Mutating a minibinder against a Lachnospiraceae ferredoxin-type protein

The target, a 4Fe-4S ferredoxin-type domain-containing protein from Lachnospiraceae, or possibly one domain of it: MPEKIKLDGCVNCRACEMACSLHHTGKFGYKYSSISIGLAGDGVGVCFKEPFTCDTCEGEGENNFQCVKYCYRAKDALRVFIAAQGKGISAV

The starting design, a 75-residue helical minibinder: SPFERKIARTMEDFNEKFEKKAEDYEDNPKAGKELLKILMEAGKEVDKVKSVKEFQKKMEKQLKKVKKILKKYNN

Co-folded model of the target and the binder:
Amino acid sequence: MPEKIKLDGCVNCRACEMACSLHHTGKFGYKYSSISIGLAGDGVGVCFKEPFTCDTCEGEGENNFQCVKYCYRAKDALRVFIAAQGKGISAV
Amino acid sequence: SPFERKIARTMEDFNEKFEKKAEDYEDNPKAGKELLKILMEAGKEVDKVKSVKEFQKKMEKQLKKVKKILKKYNN
């Protein structure tokens, strides 16, 4: 598991992981999420799981990252995190 | 902050209970979407509390909502 990057404002609700799992498979739970949320230092952080499976929410419409859509507390920080990593995939 | 750390810990405890209750509904996307809204609402509740104890009470209410949703989709 890669080192988690702290998400300012994140409170460990994990809605983003559930939304990602639903996007990929229609299944509820954490196992199909491309990202992992967890305690990191004295806060909460995010990382992409290995192997990398994020598809920038292909099929959900333009700029409609499901993890970001359901993130209330840290939406902007999460959007930046996903965009920085996902742009590399989309640009390919 | 110490407050945010305690909130995150409270959410971790909620997550453990939530996962146990929701585990059998993995293949039900309608139930999944309703439960997802519960998780997002939990994040919103942090803005509505002034203490960790108040947040813990709100999270107990959220677990009751989880039970109601799961009864609707009876396993």

The site on the target included helical residues A15, M18, A19, L22 and Y70, strand residues L39 and V44, and loop stretches around V11 to R14, G26 to Y32, and Y72 and R73. At the start, the binder's first helix ran from target V11 toward Y30, and the loop after it met target K27 and F28. Its second helix laid L36 and L39 against target A15 and M18, and ended its contacts with a salt bridge from D47 to target R73.

All structures and outcomes here were computed, so any effect on binding is a plausible prediction and not a measurement. Each variant was made from, and compared with, the best design so far.

A8M/E26M/D27Q ranked lower than the starting design. Binder M8 reached target G43 and V44, and M26 kept the backbone hydrogen bond to target F28. Neutral Q27 still touched target K27 but could not form the aspartate's salt bridge, and binder E12 lost its hydrogen bond to target N12. These polar losses may have outweighed the added nonpolar contact.

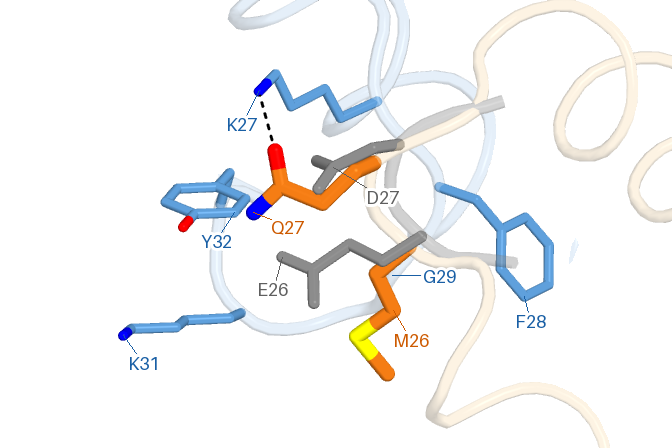
E26M and D27Q near target K27, F28 and G29, with old side chains in gray, new ones in orange and target residues in blue. In every panel, a dashed line is a polar contact in that particular model; the text goes by what most predictions agree on, which may be fewer bonds.

E26Q/P29N/L35E also ranked lower. Binder residue 26 came away from target K27 and F28, giving up its backbone hydrogen bond, while N29 stayed peripheral. E35 put a carboxylate against the ring of target F28, probably a poorer partner than leucine. A new salt bridge from binder E4 to target R73 did not make up the difference.

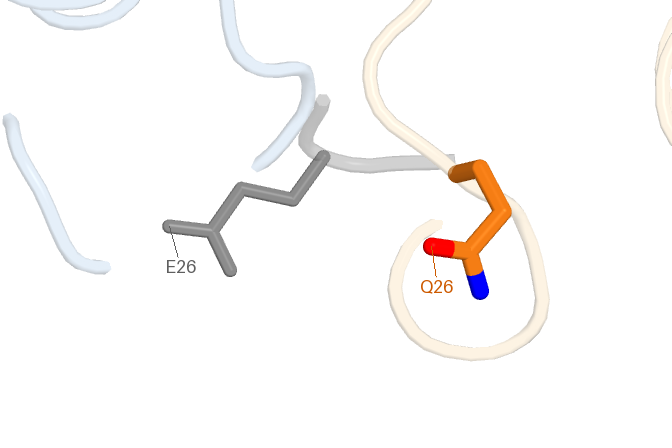
E26Q, with the old binder laid onto the new pose and no target residue near enough to draw.

A8P/E12K ranked higher and became the best design so far. In the first helix, A8 had only grazed the target, whereas P8 rested on target V44 and made a backbone hydrogen bond to target N12. K12 gave up the glutamate's bond to N12 and lay against target L39. Farther off, binder D47 gained a hydrogen bond to target Y72, and V46 left target R73. Proline may have seated this end of the helix better, though the two mutations were not tested separately.

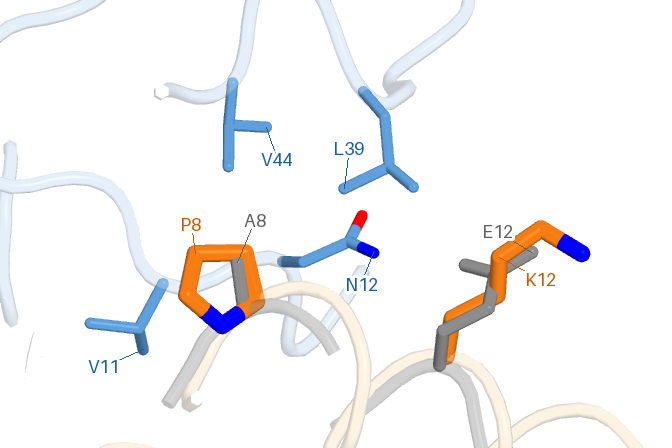
A8P and E12K beside target V11, N12, L39 and V44.

With P8S/A22G, the design ranked lower. Serine retained neither the proline's bond to target N12 nor its firm contact with V44. Glycine removed the methyl group that had met target F28, and it also tends to destabilize helices. The hydrogen bond from binder D47 to target Y72 disappeared too.

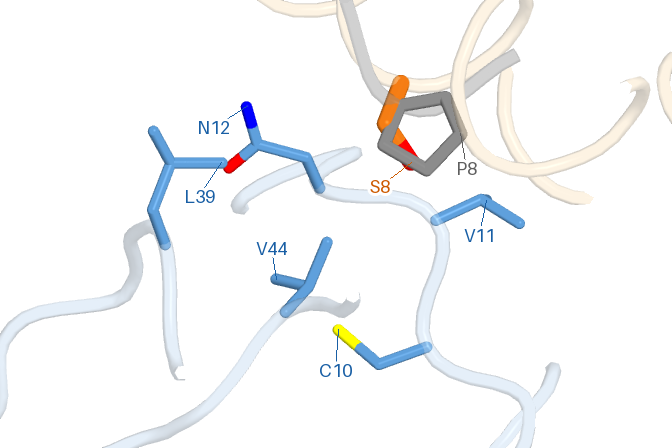
P8S near target V11, N12 and V44.

P8L/A22D ranked far lower. Leucine touched target V11 and V44 but lacked the backbone bond to N12, suggesting that nonpolar bulk could not replace proline. D22 placed a charge near target F28 while making little contact with it. Binder I7 also left target V11, and D47 lost its bond to target Y72.

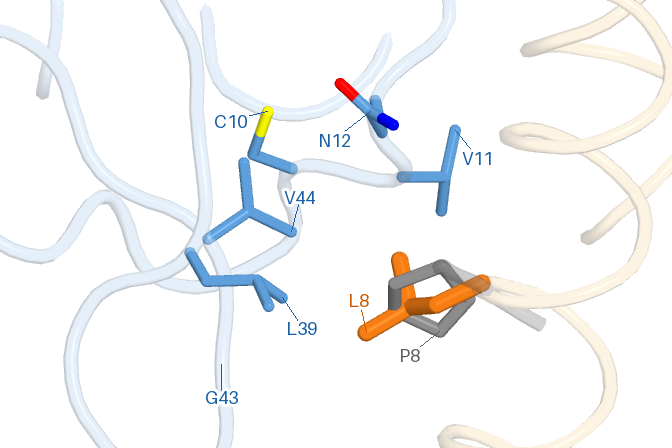
P8L beside target V11, N12 and V44.

The variant G32Q/L35G/K44M ranked far lower as well. In the second helix, Q32 reached target L22 and F28, but G35 withdrew the leucine that had covered F28. M44 touched target Y72 as lysine had, while binder D47 lost its bond to that tyrosine. Exchanging a hydrophobic contact for a mid-helix glycine was a plausible cost.

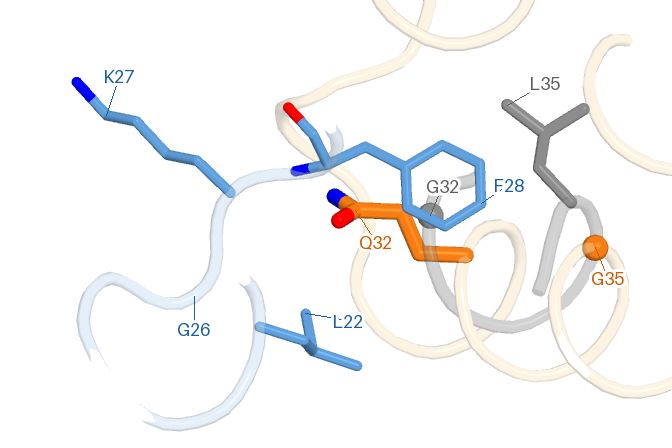
G32Q and L35G near target L22 and F28.

M11F/E19L/E26W ranked lower. Binder F11 met the same target residues as methionine, V11, N12 and C13, and L19 remained on target Y30. W26 kept the backbone bond to target F28 and shifted its side-chain contact from K27 to F28. The extra hydrophobic surface thus found few new partners, and the bond from binder D47 to target Y72 was again absent.

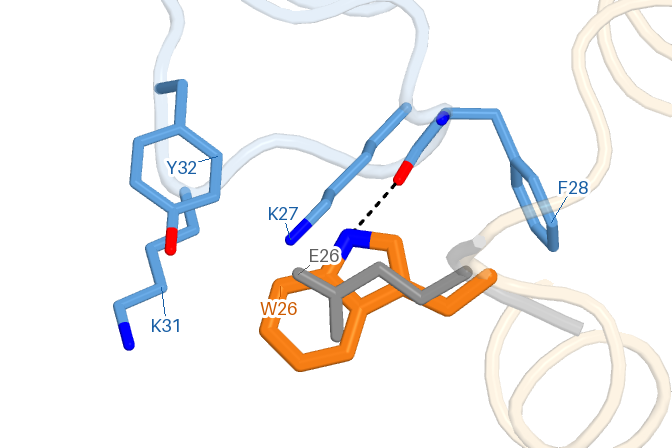
E26W near target K27, F28, K31 and Y32.

G32M/D47F ranked far lower. Binder M32 reached target F28, while E26 lost touch with target K27. F47 lay against target R73, but its ring could supply neither the salt bridge to that arginine nor the hydrogen bond to Y72. Losing both was the likeliest explanation.

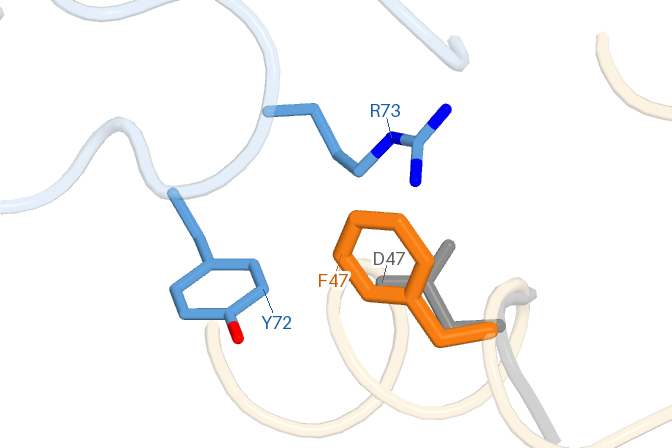
D47F beside target Y72 and R73.

M40V/K44M ranked higher and was carried forward. The partners did not change: binder residue 40 stayed on target Y70 and residue 44 on target Y72. A compact valine and an uncharged methionine may have suited these rings better, but the contacts alone did not explain the gain. K44M had appeared in an earlier variant that ranked far lower, a reminder that a combined result does not judge each mutation.

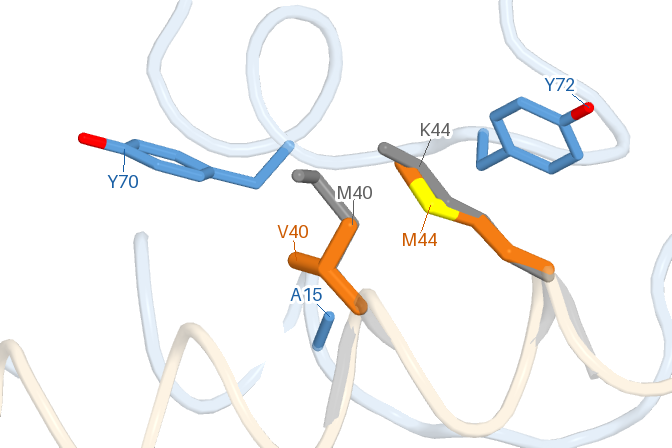
M40V and K44M beside target A15, Y70 and Y72.

N15T/G43A/K64R ranked higher, becoming the new best design so far. Binder T15 gave up the asparagine's hydrogen bond to the target N12 backbone and sat against C13 and R14. A43 touched target C13 and Y72, which glycine had only brushed, and alanine also favors a helix. R64, in the third helix, had no lasting contact with the target. Closer packing around C13 may have outweighed the lost bond and the lost contacts of binder L36 with target L22 and binder L39 with target Y30.

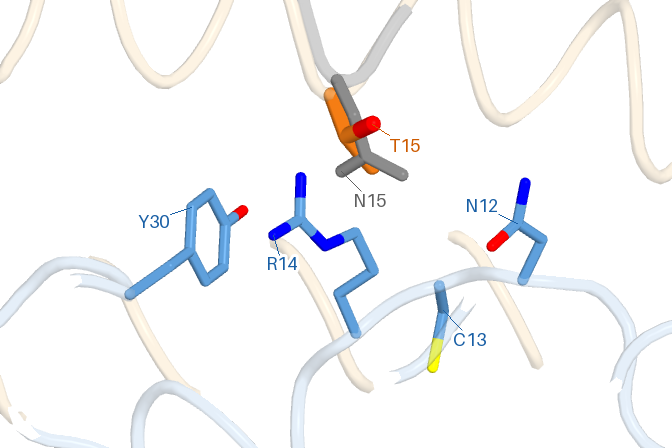
N15T among target N12, C13, R14 and Y30.

L36E/D47E ranked far lower. Binder E47 preserved both the hydrogen bond to target Y72 and the salt bridge to R73. E36 kept the leucine's neighbors, target A15, M18, A19 and Y70, and even added a bond to the A19 backbone. However, it put a charge in a largely nonpolar patch, where shedding water was probably costly. Binder K12 and T15 also lost contact with target L39 and R14, respectively.

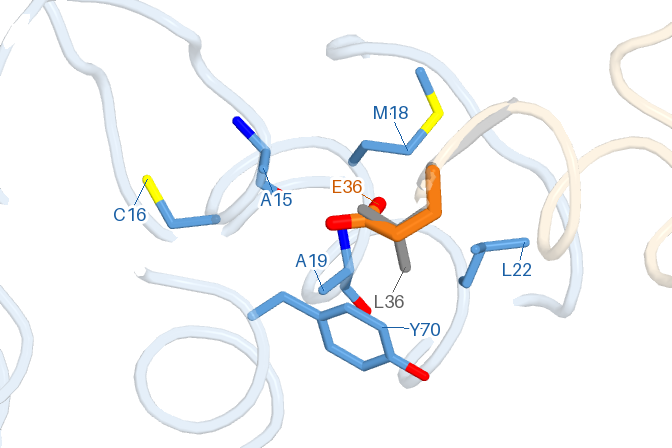
L36E among target A15, M18, A19 and Y70.

For Y25F/L35S the ranking was lower. Both binder positions still touched target F28, and binder F18 joined them, so the contacts offered no clear reason. A small, polar serine presumably covered the ring less well than leucine, though the missing hydroxyl at position 25 could also have mattered.

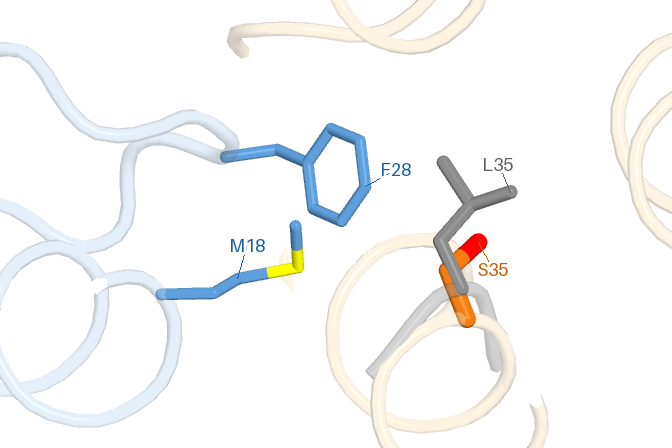
L35S near target M18 and F28.

M11Q/Y25I ranked far lower. Binder Q11 stayed near target N12 and C13 but let go of V11, while I25 still met target F28. Binder T15 left target C13 and F18 left target M18. Weaker nonpolar packing along the first helix may have counted for more than a new salt bridge from binder E19 to target R14.

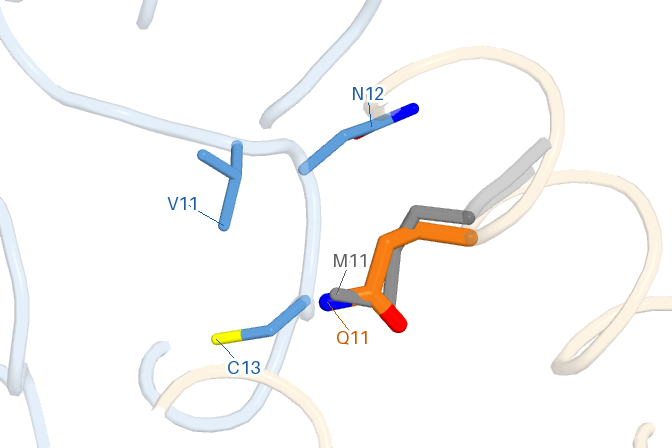
M11Q beside target V11, N12 and C13.

G32I/V40F ranked lower. Both larger side chains gained contacts, I32 with target L22, K27 and F28, and F40 with target Y72 in addition to Y70. Meanwhile binder K12, T15 and Y25 lost target L39, R14 and F28, respectively. The bulk on the second helix may have displaced the first helix and loop.

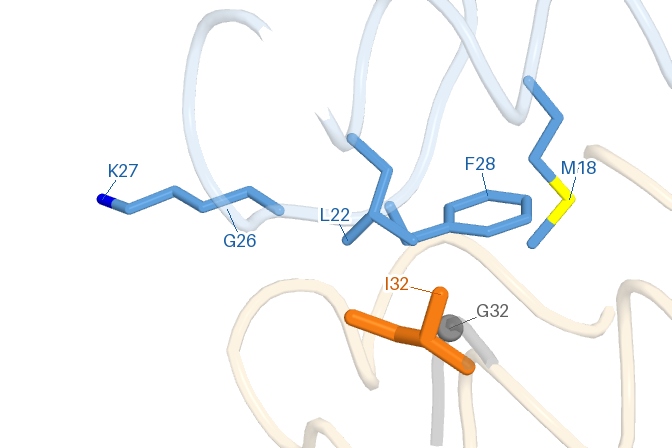
G32I near target L22, K27 and F28.

E19L/L35V ranked lower too. Binder L19 stayed on target Y30, but the shorter V35 touched target M18 in place of F28. Binder T15 lost both target C13 and R14, and K12 lost target L39. Like the other replacements of L35, valine may have covered F28 less well, though each came with other mutations.

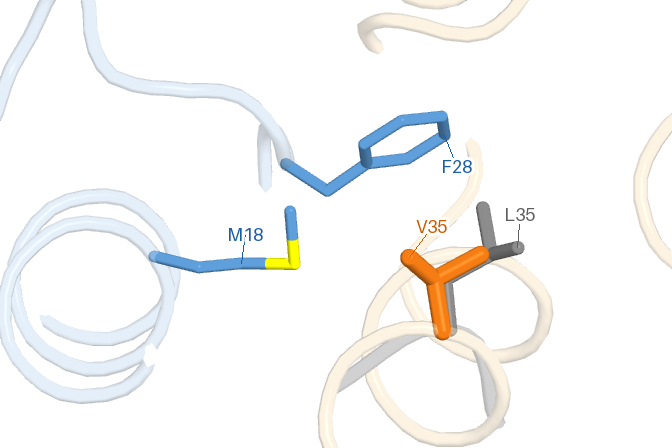
L35V near target M18 and F28.

I7V/R9E/V40I ranked lower. Binder V7 still met target V11, E9 remained at the fringe of target L39, and I40 stayed on target Y70. The contacts did not reveal whether the small size changes or the charge reversal were responsible.

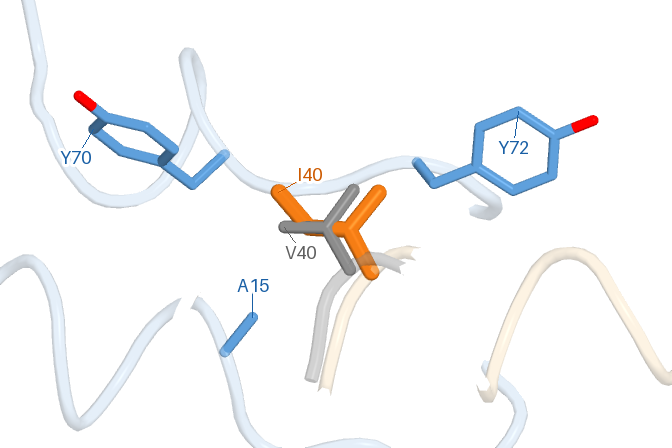
V40I near target A15, Y70 and Y72.

With F18L/A22P, the design ranked lower. Binder L18 only skimmed target M18, where phenylalanine had made firm contact, and P22 came away from target F28. Proline this late in a helix also breaks a backbone hydrogen bond and may have distorted the approach to the loop. Binder E19 gained a salt bridge to target R14, which was not enough.

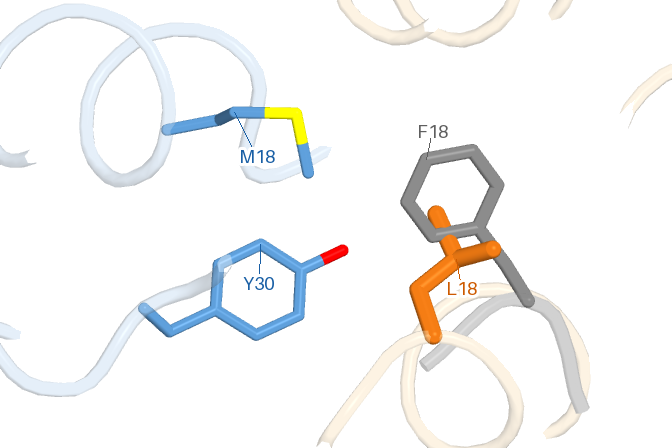
F18L near target M18 and Y30.

T15E/E26Y ranked far lower. Binder T15 had rested on target C13 and R14, and E26 had bonded to the target F28 backbone. The new complex could not be placed with confidence, so its contacts could not be interpreted or either mutation blamed.

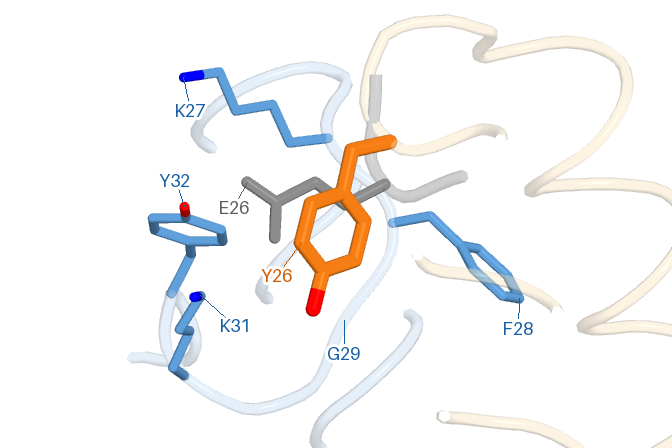
E26Y in an uncertain placement near target K27, F28 and G29.

The best design overall carried A8P/E12K/N15T/M40V/G43A/K44M/K64R. It ranked far higher than the start, and its interface was predicted with confidence.

Its sequence: SPFERKIPRTMKDFTEKFEKKAEDYEDNPKAGKELLKILVEAAMEVDKVKSVKEFQKKMEKQLRKVKKILKKYNN

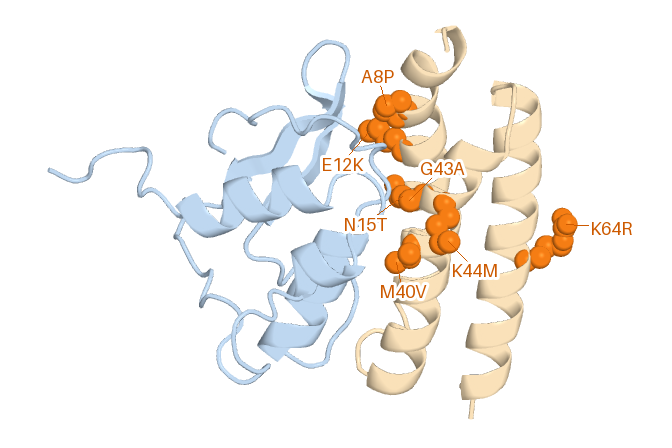
The final complex, with the target in pale blue, the binder in pale orange and side chains that differ from the start as orange spheres.

The predictions favored a hydrophobic center with well-placed polar contacts at its edges, although mutations always came in groups and individual preferences remain inferences. At the center, binder F18, L36 and L39 covered the target helix around A15, M18 and A19, while A22, Y25 and L35 surrounded target F28. Around target V11 to R14 and V44, the favored set was I7, P8, M11, a compact T15 and a small A43, with K12 reaching target L39. Target Y70 and Y72 were best matched by nonpolar V40 and M44. At the edges, the predictions favored keeping binder D47 for target Y72 and R73, D27 for target K27, and E26 with its backbone bond to target F28. They argued against charge at binder positions 22, 35 and 36, smaller side chains at 18 and 35, replacing P8 or A22, and extra bulk at 26, 32 or 40, even when it added contacts.